Sequence changes in a minibinder against lymphocyte antigen 86

The target is lymphocyte antigen 86 from Cercopithecidae: MKGFTAALFLGTLIFPSCSGGSGGRAWPTHTVCSDSGLEVLYQSCDPLQDFGFSIEKCSKQLKSNINIRFGIILREDIKELFLDLALMSQGSSVLNFSYPICEVALPKFSFCGRRKGEQIYYAGPVNNPEFTIPQGKYQVLLELYTEKRSTVACANATIMCS

The starting minibinder is: GSYDYEKYKPYFSPEEFEEYKEMNRLAEEAMKLENPAEKFAVLLLAPLFSIYKPFEAEDDDDGLEFLKLIISQIRKLLKNQ

All structures and binding effects described here come from computation, not experiment.

The first candidate, F55L/E56Y/L77M, comes out about level with the starting design, which remains the parent sequence. Binder Phe55, in helix 3, lies against target Tyr122 and Asn127; leucine keeps Tyr122 and trades Asn127 for Phe109. In the following loop, Tyr56 only grazes target Phe109, where glutamate packed, while Met77 in helix 4 reaches target Leu95. These gains and losses may offset one another.

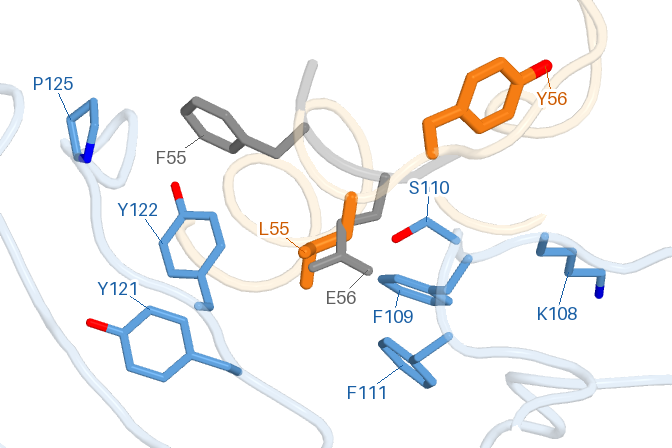
F55L and E56Y near target Phe109, Ser110 and Tyr122, with old side chains in gray, new ones in orange and target residues in blue. In every panel, a dashed line is a polar contact in that particular model; a bond that most other predictions lack is treated as absent in the text.

E58D/E65W makes no real difference to the calculation and is not kept. Neither acid at binder loop position 58 holds a steady contact. Glu65 in helix 4 only brushes target Tyr99, and tryptophan finds no lasting partner for its large ring.

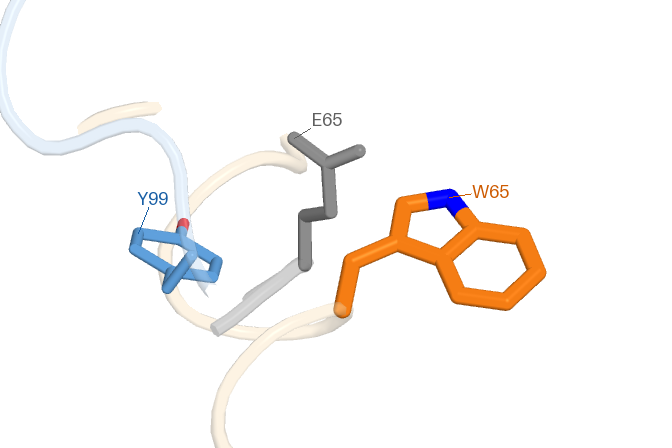
E65W shown with target Tyr99.

With I51V, the result is about even, so the parent sequence stands. Removing one carbon from this helix 3 side chain loosens its contact with Val126 on a target strand, a contact that seems to contribute little here.

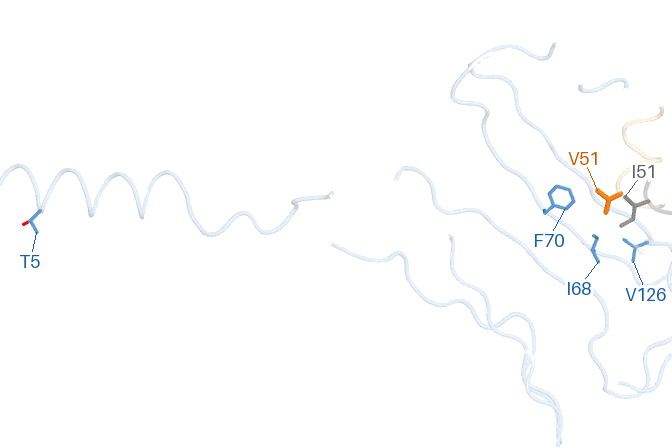
I51V with target Ile68, Phe70 and Val126.

P36I/F55L is disfavored by the calculation and dropped. Binder Ile36 retains proline's contact with target Pro134 and adds Tyr138, but binder Lys39 comes away from Pro134. Leu55 gives up target Tyr122 and Asn127 and only skims Ser110 and Tyr121. Since F55L was tolerated in the first candidate, losing a proline suited to the start of a helix may be the cost, though neither change is isolated.

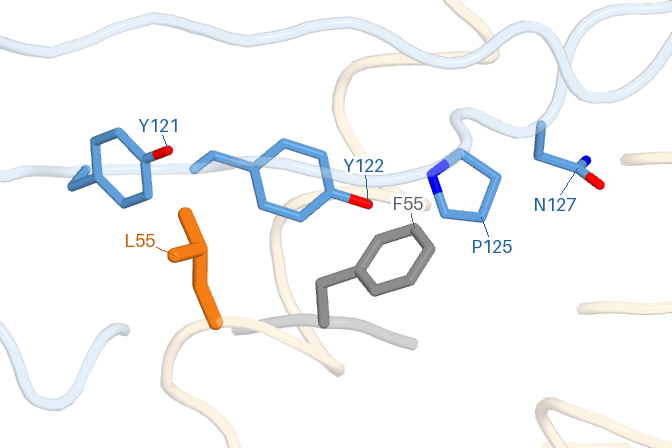
F55L with target Tyr121, Tyr122 and Asn127.

A41L/F55V/Q73S is strongly disfavored and is discarded. In the parent sequence, Ala41 sits against target Leu95, Phe55 against Tyr122 and Asn127, and Gln73 against Phe97. The candidate cannot be placed reliably on the target, so its contacts are unknown. Leucine might crowd a spot sized for alanine, and serine might fall short of target Phe97.

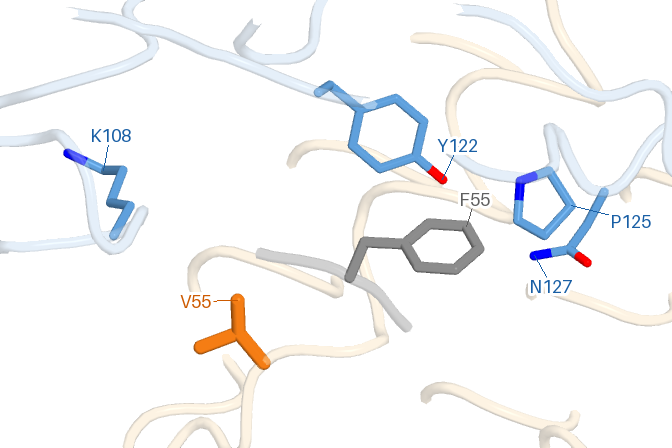
F55V laid onto the parent sequence's pose, with target Tyr122, Pro125 and Asn127.

For L43V/L45E/Y52F, the calculation is heavily unfavorable, and the parent sequence stays. Again there is no trustworthy model of the complex. Binder Leu43 normally meets target Leu62 and Phe131, Leu45 meets Leu95 and Phe97, and Tyr52 meets Phe109. Glutamate at 45 is the likeliest culprit, because burying a charge against nonpolar side chains is costly, but the other changes could contribute.

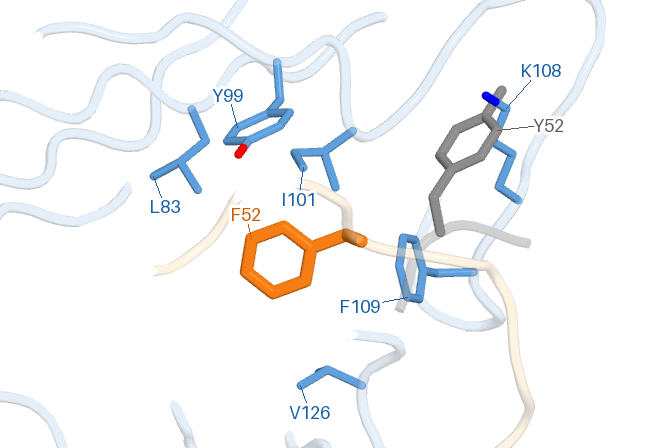
Y52F with target Leu83, Ile101 and Phe109.

F55V alone is neither favored nor disfavored and is not carried forward. Valine loses the ring's contacts with target Tyr122 and Asn127, and binder Asp62 leaves target Lys108. The ring appears dispensable in this background, which points toward A41L, Q73S or the combination to explain the earlier large drop.

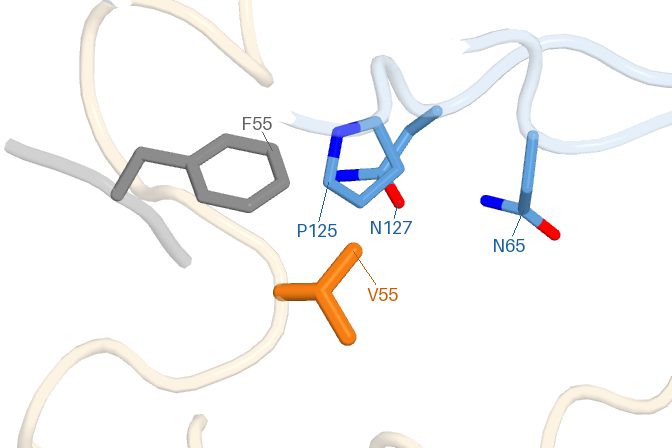
F55V, with the old binder laid onto the new pose, near target Asn65, Pro125 and Asn127.

L69F is favored by the calculation and becomes the parent sequence. Both side chains project from helix 4 onto Phe97 and Tyr99 of a target strand. A phenyl ring offers these aromatic residues a broader surface than leucine does, which plausibly outweighs binder Leu48 and Phe66 losing their own contacts with Phe97.

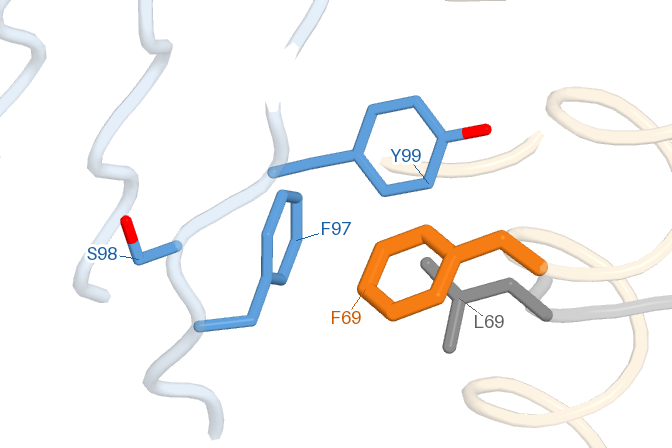
L69F beside target Phe97, Ser98 and Tyr99.

P47Q leaves the prediction essentially unchanged and is set aside. Binder Pro47, within helix 3, has no consistent partner in the current parent sequence. Glutamine reaches target Val126 and hydrogen-bonds to Asn128. A new hydrogen bond often only replaces one made with water, which may be why it earns nothing here.

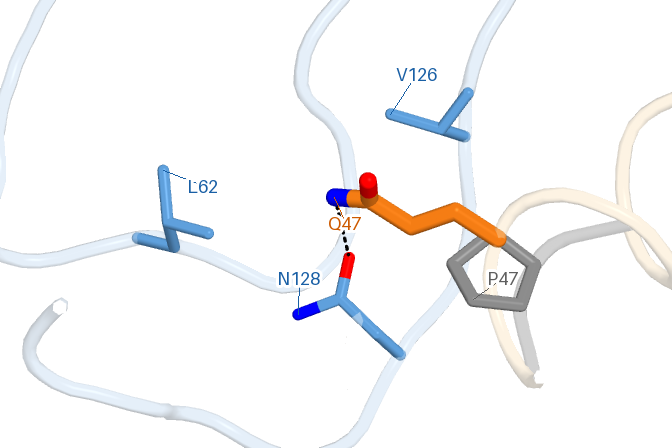
P47Q with target Leu62, Val126 and Asn128.

The next candidate, L45M/A57Q/D62L, is disfavored and not kept. Binder Met45 covers target Leu95 and Phe97 just as leucine does. Gln57 turns alanine's glancing contact into packing against a target loop at Phe109 and Ser110, with a hydrogen bond to the Phe109 backbone. Leu62 keeps target Lys108 and adds Leu106. The contacts look richer, so they do not explain the result.

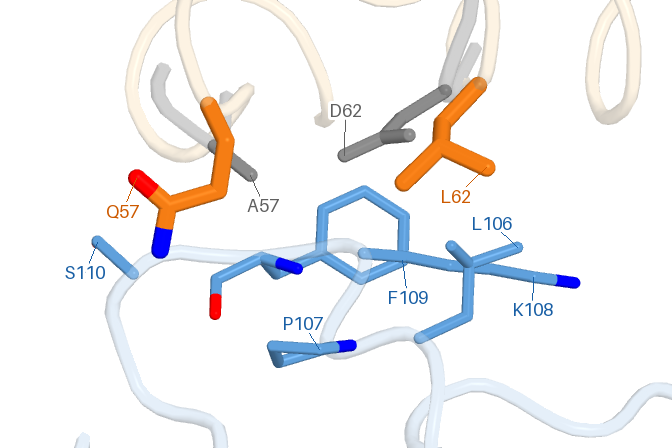
A57Q and D62L along the target loop from Leu106 to Ser110.

On P36Y/L43F/D62Y, the calculation favors the parent sequence, which is retained. The binder's new rings keep the old target partners: Pro134 for position 36, Leu62 and Phe131 for 43, and Lys108, now joined by Leu106, for 62. The extra bulk may fit poorly, but the contacts show no clear cause.

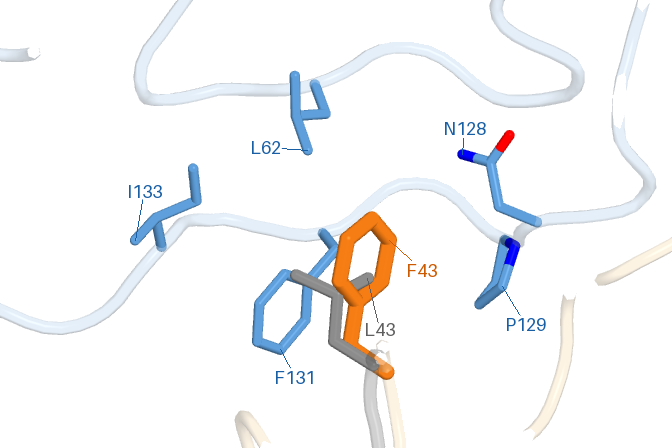
L43F with target Leu62, Phe131 and Ile133.

F69I is disfavored, so phenylalanine stays. Isoleucine still touches target Phe97 and Tyr99, and binder Leu48 and Phe66 regain Phe97, while binder Tyr3 and Pro54 lose target Pro129 and Tyr122, respectively. With both leucine and isoleucine behind phenylalanine, this site seems to prefer a flat aromatic face to a merely hydrophobic one.

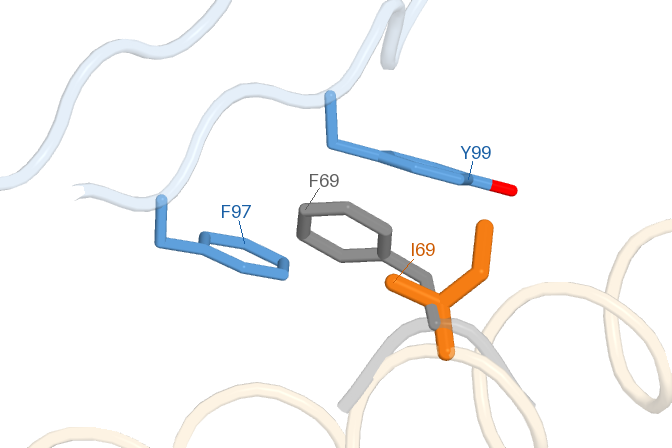
F69I beside target Phe97 and Tyr99.

F66Q/F69L is disfavored by the calculation and goes no further. The binder shifts on the target, and Leu69 holds target Phe97 but no longer Tyr99. Gln66 lies against target Tyr99 and Lys108, without the backbone hydrogen bond that Phe66 makes to Tyr99. Undoing L69F probably accounts for some of the loss; the share due to F66Q cannot be separated.

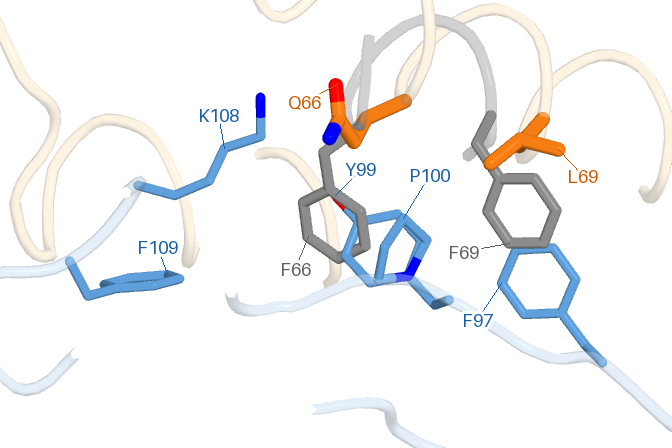
F66Q and F69L with target Phe97, Tyr99 and Lys108.

G1P/F40G comes out disfavored, leaving the parent sequence in place. Binder Gly1 only grazes target Glu130, and proline there has no stable contact. Phe40 in helix 3, however, nestles among target Leu87, Ile133, Tyr138 and Ile159, and glycine gives up nearly all of that packing. Vacating this hydrophobic pocket, with a residue that also forms helices poorly, is the probable cause.

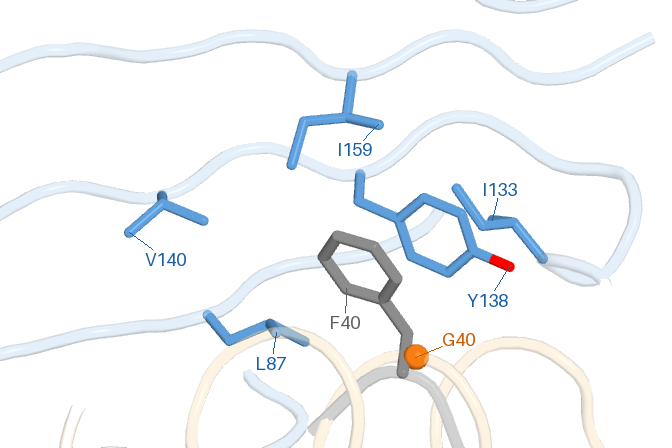
F40G with target Leu87, Ile133, Tyr138 and Ile159.

F40M/Y52F is favored, and both changes enter the parent sequence. Binder Met40 keeps target Leu87 and Tyr138 and adds Pro134, but loses Ile133 and Ile159. Where binder Tyr52 met only target Phe109, Phe52 also reaches Leu83, Ile101, Phe111 and Leu144. Without a hydroxyl needing a polar partner, the ring can presumably settle deeper among these nonpolar residues. That also argues against Y52F as the cause of the large drop with L43V/L45E/Y52F.

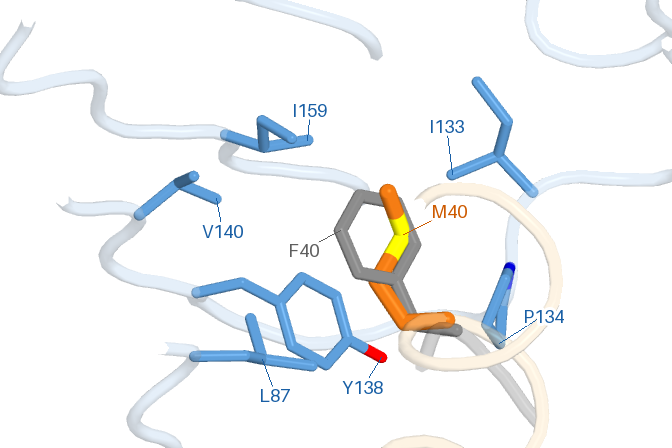
F40M with target Leu87, Pro134 and Tyr138.

The reversal M40F is a tie, so methionine remains in the parent sequence. Phenylalanine recovers target Ile133 and Ile159 and releases Pro134, while binder Ala41 slips off target Leu95. Either large hydrophobic side chain appears to serve at 40, which implies that Y52F supplied the preceding gain.

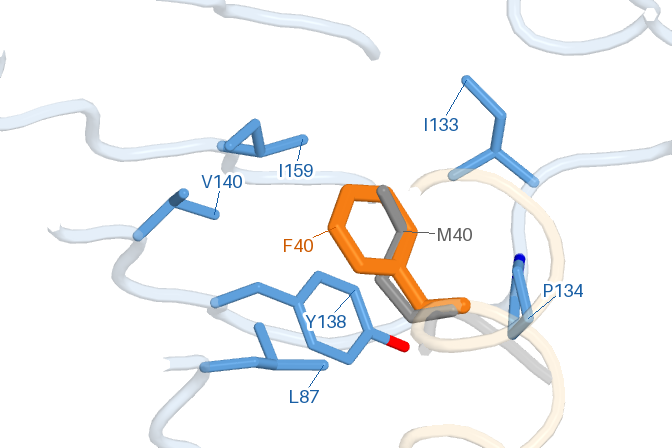
M40F with target Leu87, Ile133, Tyr138 and Ile159.

M40F/P47Q/D62G is favored by the calculation and becomes the parent sequence. Binder Phe40 keeps methionine's partners and adds target Ile133 and Ile159. Gln47 exchanges proline's contact with target Val126 for Asn128, whose backbone now hydrogen-bonds to binder Tyr3. Gly62, like the aspartate it replaces, only brushes target Lys108 and Phe109. M40F was neutral alone, as was P47Q in an earlier background, so the gain could come from D62G or from the combination.

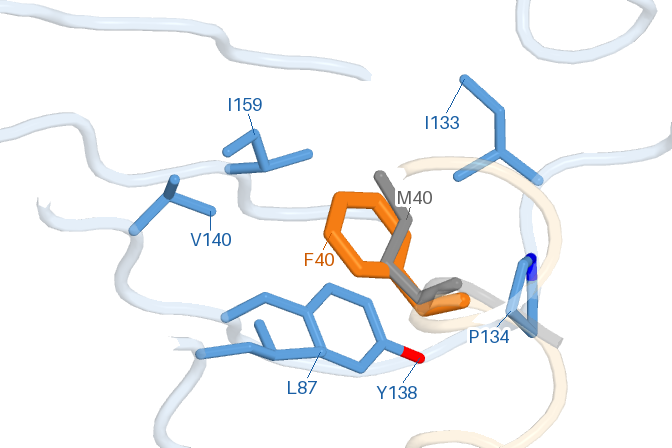
M40F among target Leu87, Ile133, Pro134, Tyr138 and Ile159.

This last candidate is the best overall. It differs from the start by P47Q/Y52F/D62G/L69F, is strongly favored over it, and has a confidently predicted interface. Its sequence is: GSYDYEKYKPYFSPEEFEEYKEMNRLAEEAMKLENPAEKFAVLLLAQLFSIFKPFEAEDDDGGLEFLKFIISQIRKLLKNQ

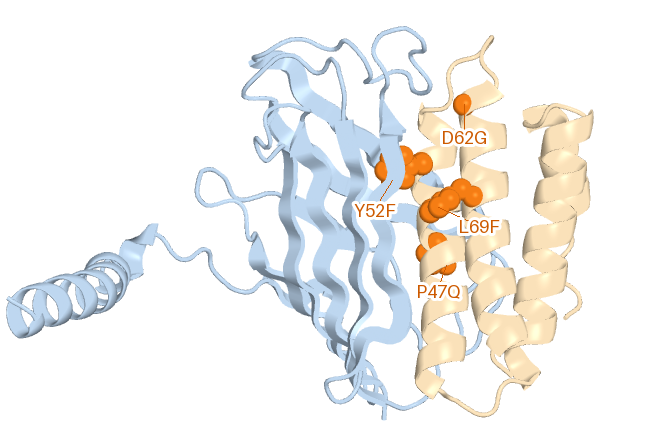
The final complex, with the target in pale blue, the binder in pale orange and side chains that differ from the start as orange spheres.

Against this target, the predictions favor a broad hydrophobic face on binder helices 3 and 4. The clearest preferences are phenylalanine at 69, against target Phe97 and Tyr99, and phenylalanine over tyrosine at 52, among target Leu83, Ile101, Phe109 and Phe111. Position 40 suits phenylalanine or methionine beside target Leu87 and Tyr138. Binder Leu43, Leu44, Leu45, Leu48 and Phe66 complete the face, while Tyr3, Tyr8 and Ser50 hydrogen-bond to target Asn127 or Asn128. Binder Gln47 and Gly62 are favored only as part of a combination, and positions 51 and 55 tolerate valine in the starting design.

The predictions argue against leucine or isoleucine at binder position 69. With less certainty, since these changes came in groups, they also argue against glycine at 40, a charge at 45, more bulk at 41 and replacing Pro36. Added contacts with the target loop around Lys108 do not by themselves signal stronger predicted binding.